# A nanobody against a Corallococcus RCK domain protein

The target is an RCK C-terminal domain-containing protein from Corallococcus, possibly represented here by a single domain. Its site comprises a helix, an adjoining loop, a short strand and the C-terminal tail.

Target sequence: MTRMPRVFLYNPFESDCIEDLIDRWIKAEVARGWTKELVRVRHGPDKPLDDLKPGDTLYIIGHGDVTPNRMVDRAASDGGTPEVLQPHELAARLLADGLTDRAITIKIYSCLAARGVLDSFATNAAIQIKLKCGSNAGMSCKFNIYGYDEIVSILVLNPQTGEYGKFVGELKQDVTGESDDTIELTTVKASSSRRLLVKKGFGFM

Starting nanobody: EVQLVESGGGLVQAGESLRLSCAASGSGLRVYAMGWYRQPPGKQREGVAAIILDDVTKYAESVKGRFAISKANAKNTVYLQMNSLRPEDTAVYYCKVIGPNRSYWGQGTQVTVSS

Folding the sequences together gives this model.
């Protein structure tokens, strides 16, 4: 009997800031009817990623930042000093957490992280993940790695469509400077902004 | 130390083609990704095309279908084939190479497309 694929929601940070996003994602999935098997995991000492099996999807969840080439645990509007992960640090945490070369899908789920050609956090993180977690000294891997080049939401009920999903957002700036910028959801699915960064197979000589 | 040698720029008319090349050399160099950026007159440098781990290619939307990136692995050389050139493609084109510990930039090569 073929095992049902699972979706891992992974917090790569020491802090609990991302846990709120994961809570809201799981709540939305329950409200939608639990159509996916979600597995909540986080960075920690007990190899939390060892349980990934072929066919599973791993979401690596974080916030984009105005400073390029990093992922942070909180949006700038949330205040406080963010916890920061550079590409090589994220890859090292994944390896330490038990990510090995398996036929899974990896999604670096951070806003704007795949924009650009070579100077994006997601591109550099994807390279490091293949090199550290792939086979044959990083010359091959069984996983695909994706990033996103727009603002993307977690799973939400979209008020414009009445449907649950992950959507592209648009920054709405207050040109007067009298209130904070806001993010408004569009009807465009987040998957439209998904970009392949590392392709499975033997592709590095 | 790593050296990048860019070539292939020049003056062409709209609709014509150019092929840029960038050869990366250095003792013990392993190239993880190579790509091209351009800086149009009076504008900020922007990404054009990249090849990641000798496999995945990325393109700026403005050049999709007209430009093609490729790599000669034995020579650590990346090529940018630029077809159907337009005056707005006029820029200094820079090669960028990502190695194990850092990235490297070329000196740039001028491409001028006249109408």
């Amino acid at each position: 009997m073929t095992r049902m694929p699972r979706v891992f929601l992974y917090n790569p940070f020491e802090s609990d800031c991302i846990e709120d996003l994961i809570d809201r994602w799981i709540k939305a999935e329950v409200a939608r009817g639990w159509t996916k098997e979600l597995v909540r995991v986080r960075h920690g000492p007990d190899k939390p990623l060892d349980d990934l099996k072929p066919g599973d999807t791993l979401y690596i969840i974080g916030h984009g930042d105005v400073t390029p080439n990093r992922m942070v645990d909180r949006a700038a509007s949330d205040g406080g000093t963010p916890e920061v992960l550079q590409p090589h640090e994220l890859a090292a945490r994944l390896l330490a957490d038990g990510l090995t070369d398996r036929a899974i899908t990896i999604k670096i789920y951070s806003c704007l992280a795949a924009r650009g050609v070579l100077d994006s956090f997601a591109t550099n993180a994807a390279i490091q993940i293949k090199l550290k977690c792939g086979s044959n000294a990083g010359m091959s891997c069984k996983f695909n790695i994706y990033g996103y080049d727009e603002i993307v939401s977690i799973l939400v009920l979209n008020p414009q469509t009445g449907e649950y999903g992950k959507f592209v957002g648009e920054l709405k700036q207050d040109v007067t400077g009298e209130s904070d910028d806001t993010i408004e959801l569009t009807t465009v699915k987040a998957s439209s902004s998904r970009r392949l960064l590392v392709k499975k197979g033997f592709g590095f000589m | 130390e790593v050296q990048l040698v860019e070539s292939g720029g020049g003056l062409v008319q709209a609709g014509e083609s150019l092929r840029l090349s960038c050869a990366a050399s250095g003792s013990g160099l392993r190239v993880y990704a190579m790509g091209w950026y351009r800086q149009p007159p009076g504008k900020q440098r922007e990404g054009v095309a990249a090849i990641i781990l000798d496999d995945v290619t990325k393109y700026a939307e403005s050049v999709k279908g007209r430009f093609a990136i490729s790599k000669a692995n034995a020579k650590n050389t990346v090529y940018l084939q630029m077809n159907s050139l337009r005056p707005e493609d006029t820029a200094v084109y820079y090669c960028k190479v990502i190695g194990p510990n850092r990235s490297y930039w070329g000196q740039g090569t001028q491409v001028t497309v006249s109408s």

Every structure and binding outcome described here is computed, not measured. Numbering is sequential along each chain, not by an antibody scheme. Residues cited up to 100 belong to the binder, and those from 114 onward to the target. Each mutant is made from, and compared with, the best design so far, called the parent.

## CDR2 and neighboring CDR1 positions

Under V56N, the interface is predicted to weaken. In the parent, Val56 of CDR2 rests against the target's strand at Leu196, Leu197 and Val198. The mutant cannot be placed reliably, but a polar amide is plausibly a poor partner for these hydrophobic residues.

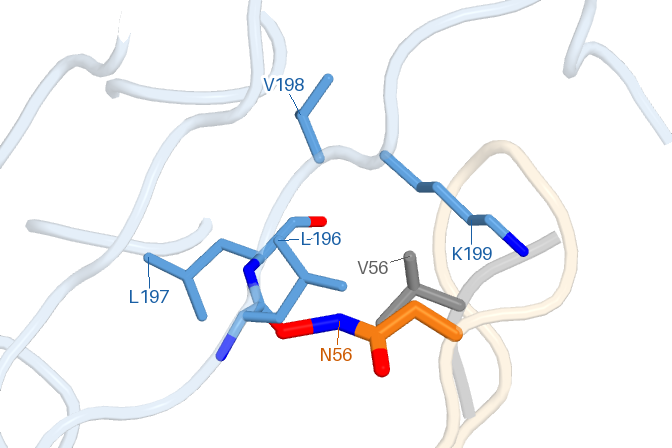
V56N beside target Leu196, Leu197 and Val198, with the old side chain gray, the new one orange and target residues blue. Each close-up shows one of several predicted models, with close polar atoms joined by dashes; a bond that most other predictions lack is treated as absent in the text.

For the L53F mutant, binding probably improves. Leu53 of CDR2 contacts target Ile127, Lys130 and Phe204. Phenylalanine keeps these, adds Leu131 and Val198, and forms a backbone-to-backbone hydrogen bond with Phe204. Binder Val31, Met34 and Ile51 also gain contact with Met205. The larger ring seems to fill the space between helix and tail better, and this mutant becomes the parent.

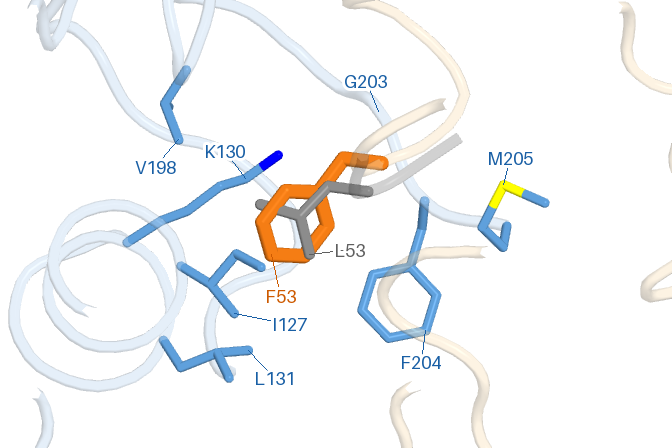
L53F among target Ile127, Lys130, Leu131, Val198 and Phe204.

For this binder, G35L is expected to hinder binding severely. Gly35 of CDR1 only grazes target Leu118, and the mutant has no dependable pose. There may be no room for a bulky side chain here.

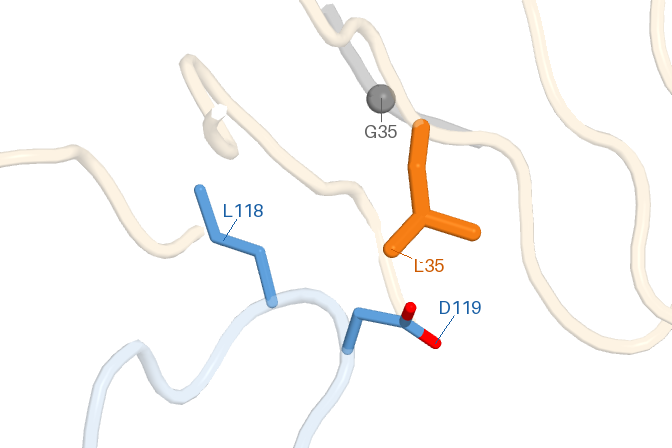
G35L near target Leu118 and Asp119.

The Y32W/K58N mutant is predicted to bind more weakly than the parent. Tyr32 of CDR1 lies against target Ile127, Leu131 and Phe204. Lys58 of CDR2 contacts Leu197 and hydrogen-bonds to Thr123 and the backbone of Ala114 and Gly116. Tryptophan may crowd its site, or asparagine may be too short for those bonds; the pose is uncertain and the effects cannot be separated.

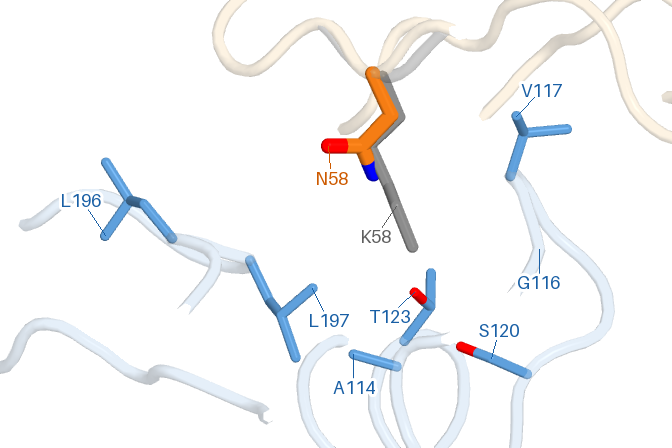
K58N near target Ala114, Gly116, Thr123 and Leu197.

Under F53T, the modelled interface becomes much weaker. No reliable pose emerges, but a small, polar threonine is unlikely to cover the surface from target Ile127 to Val198 that the ring occupies.

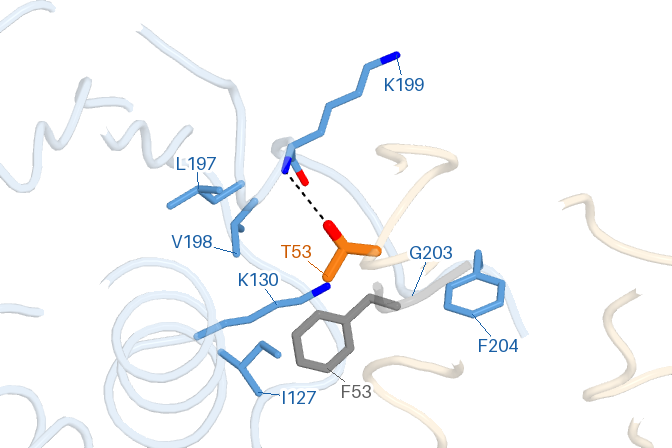
F53T beside target Ile127, Lys130, Val198 and Phe204.

For the I52Y mutant, binding probably deteriorates sharply. Ile52 of CDR2 sits against the target's helix at Thr123 and Ile127. The mutant's placement is unresolved, though tyrosine may be too large for this spot.

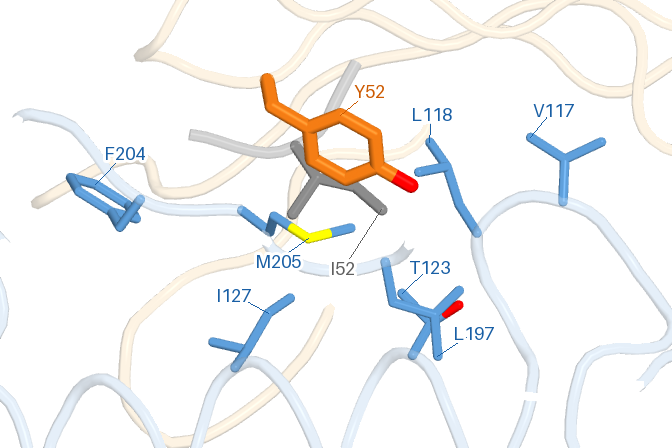
I52Y near target Thr123 and Ile127.

I52N is likewise predicted to hinder binding severely, again without a trustworthy pose. Asparagine is close to isoleucine in size but polar, so the two mutants together suggest that the helix needs a compact, hydrophobic partner here.

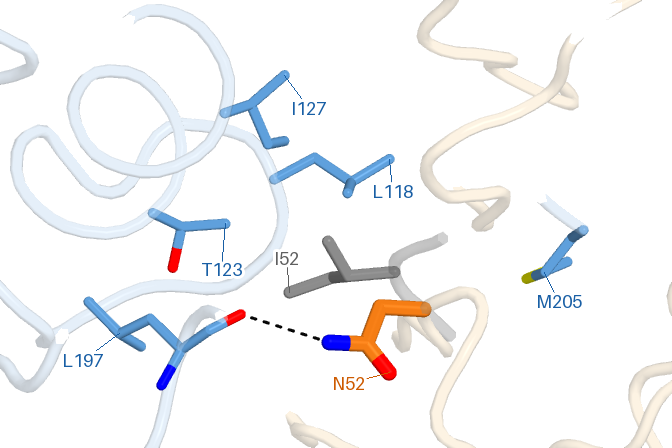
I52N near target Thr123 and Ile127.

The I51V mutant has predicted binding on par with the parent's. Shortening this CDR2 side chain removes its contact with target Met205. Binder Asp54 also loses Met205, and the Phe53 backbone bond to Phe204 disappears. These tail contacts appear to contribute little here, and with no gain, Ile51 stays.

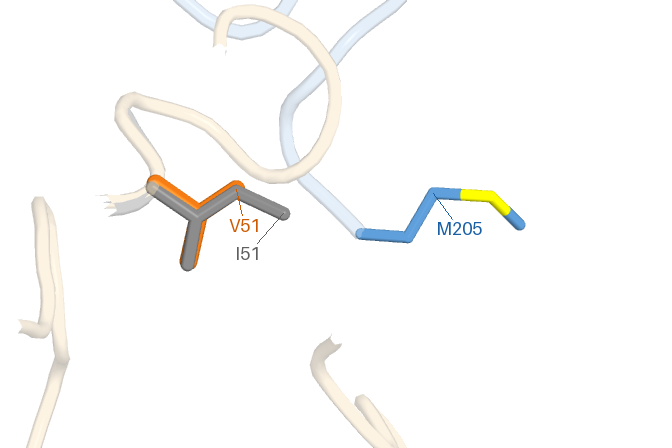
I51V beside target Met205.

## CDR1 against the target helix

Under Y32F, the computed interface is neither stronger nor weaker. Without its hydroxyl, the ring keeps target Ile127 and Leu131 but loses Phe204. Binder Arg30 gains a hydrogen bond to the Ala137 backbone, while Tyr37 loses one to Asp119, Phe53 loses Leu131 and Asp54 loses Met205. The hydroxyl seems dispensable, and the parent is unchanged.

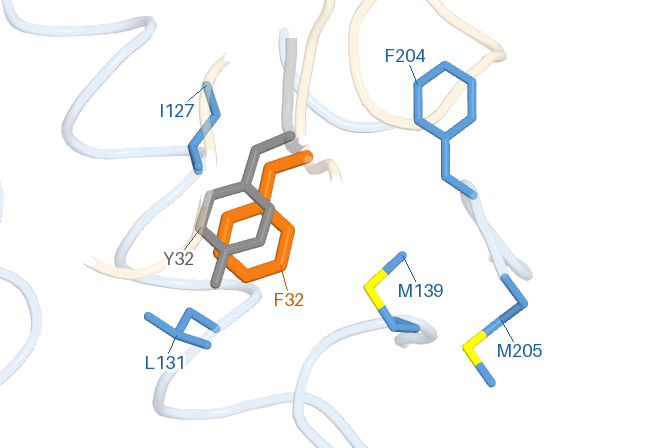
Y32F near target Ile127, Leu131 and Phe204.

For the Y32V mutant, binding probably improves. Valine only brushes target Ile127 and Leu131 and leaves Phe204. Tyr37 loses a bond to Asp119, Ile52 loses Thr123 and Phe53 loses Leu131. In return, Arg30 bonds to the Ala137 backbone, as in Y32F, and binder Asp55 forms a salt bridge with target Lys199. The contacts do not fully explain the gain, although a smaller residue may let the loops settle more favorably. Val32 is carried forward.

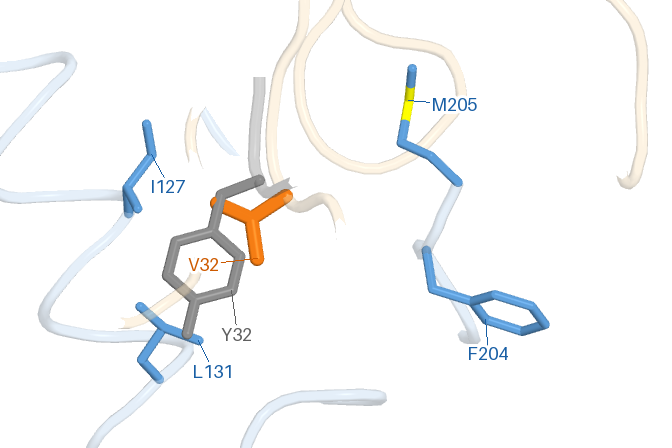
Y32V near target Ile127, Leu131 and Phe204.

## CDR3 and the flanking contacts

For this binder, D55E/I98K is predicted to help binding. In CDR2, Glu55 gives up the salt bridge and only skims target Lys199, Phe202 and Gly203. In CDR3, Ile98 contacts Leu118, whereas Lys98 reaches the helix, laying its long chain against Ile127 and hydrogen-bonding to Asn124. Binder Val32 and Phe53 also close on Leu131, and Tyr37 on Val117. Neither substitution can be credited alone, and both enter the parent.

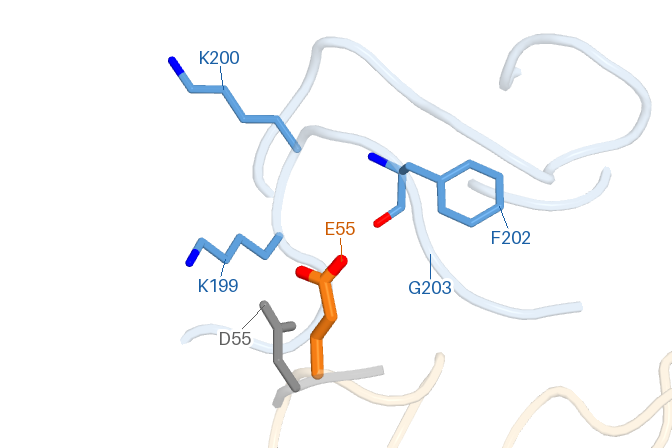
D55E near target Lys199, Phe202 and Gly203.

The R30L/K98Q mutant is expected to bind less well than the parent. Arg30 of CDR1 lightly touches target Ala137, and Lys98 engages Asn124 and Ile127; neither replacement keeps a consistent contact. Both remove a long, positively charged side chain, and either could account for the loss.

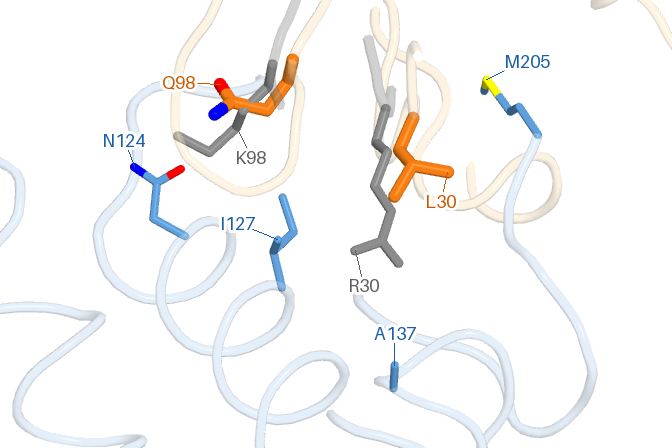
R30L/K98Q near target Asn124, Ile127 and Ala137.

Under K98S, the predicted interface also weakens. Serine loses target Asn124 and Ile127 and makes only a marginal contact with Leu118. This single substitution supports a role for Lys98: serine can form hydrogen bonds, but is apparently too short to reach the helix.

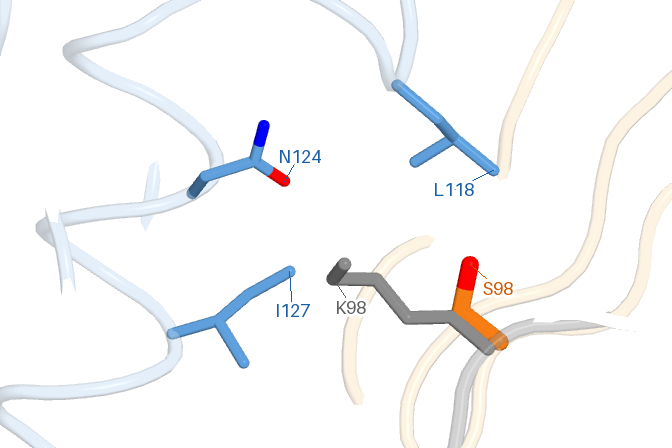
K98S near target Leu118, Asn124 and Ile127.

## CDR1 and CDR2 around the helix and tail

For the G35K/F53I mutant, binding probably deteriorates greatly. No reliable pose is found. Lysine adds bulk and charge near target Leu118, while isoleucine removes the ring that meets Ile127, Lys130, Leu131 and Val198. Earlier mutants make both substitutions suspect.

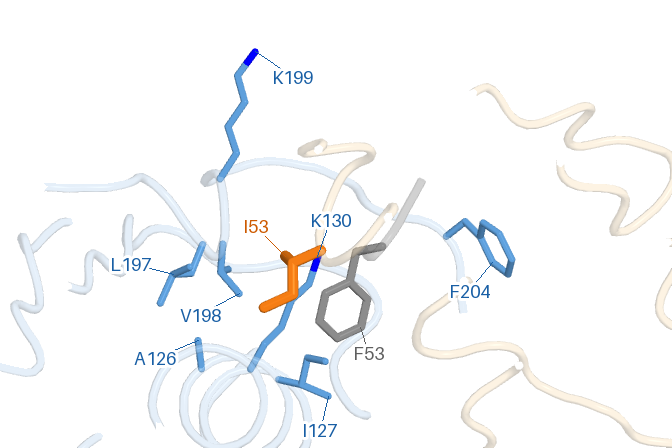
F53I, laid onto the parent's pose, near target Ile127, Lys130, Val198 and Phe204.

For this binder, V31L/D54G helps predicted binding. Val31 of CDR1 makes only glancing contact with target Phe204 and Met205, whereas the longer leucine rests against Met205. In CDR2, Asp54 grazes Phe204, and glycine lies loosely near both tail residues. Lys98 also gains Leu118. Better hydrophobic contact, removal of a charge or added backbone freedom could each contribute, and the pair is kept.

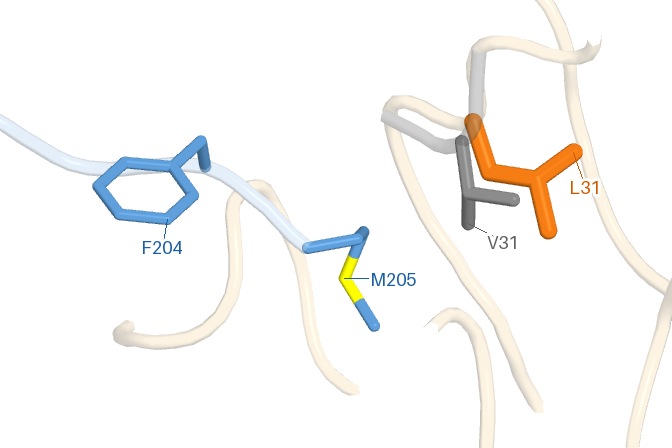
V31L beside target Phe204 and Met205.

The R30W/F53Y mutant is predicted to bind far more weakly than the parent. Tryptophan replaces the arginine that hydrogen-bonds to the target's Ala137 backbone, and tyrosine brings a hydroxyl into the largely nonpolar surroundings of Phe53. With two substitutions and no dependable pose, the cause remains open.

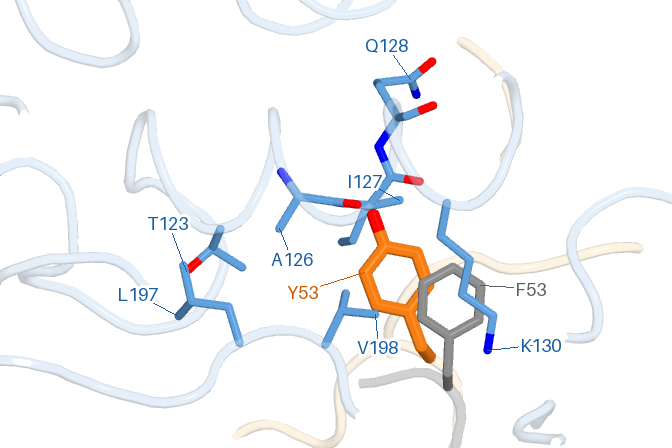
F53Y, laid onto the parent's pose, near target Ile127, Lys130 and Val198.

## The interface as a whole

The best design carries V31L/Y32V/L53F/D54G/D55E/I98K. Its interface is modelled with confidence, and its predicted binding is far better than that of the starting nanobody.

Final nanobody: EVQLVESGGGLVQAGESLRLSCAASGSGLRLVAMGWYRQPPGKQREGVAAIIFGEVTKYAESVKGRFAISKANAKNTVYLQMNSLRPEDTAVYYCKVKGPNRSYWGQGTQVTVSS

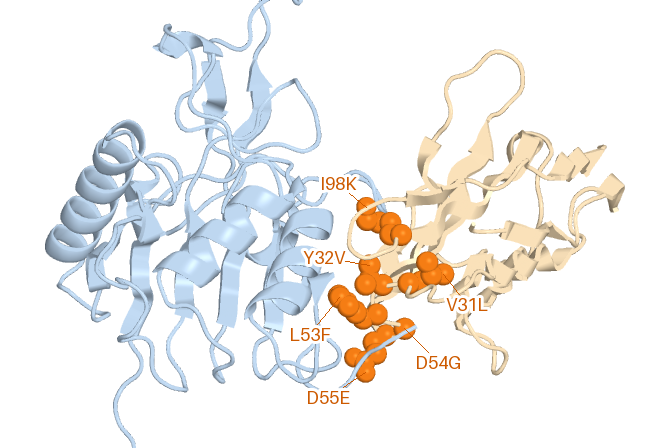
The final complex, with the target pale blue, the binder pale orange and side chains that differ from the start as orange spheres.

The predictions favor a hydrophobic center supplied by CDR2: phenylalanine at 53 between the target's helix and Val198, isoleucine at 52 against Thr123 and Ile127, and valine at 56 on the strand. Nearby, they favor valine over an aromatic ring at 32, glycine at 35, and a lysine at 98 long enough to reach Asn124 and Ile127. Leu31 with Gly54 suits the tail, although only as a tested pair.

Binder Arg30, Tyr37 and Lys58 add hydrogen bonds to the backbone of the target's loops, but none is tested alone. The predictions argue against small polar residues at 52, 53 and 56, bulk at 35 or 52, and a short side chain at 98.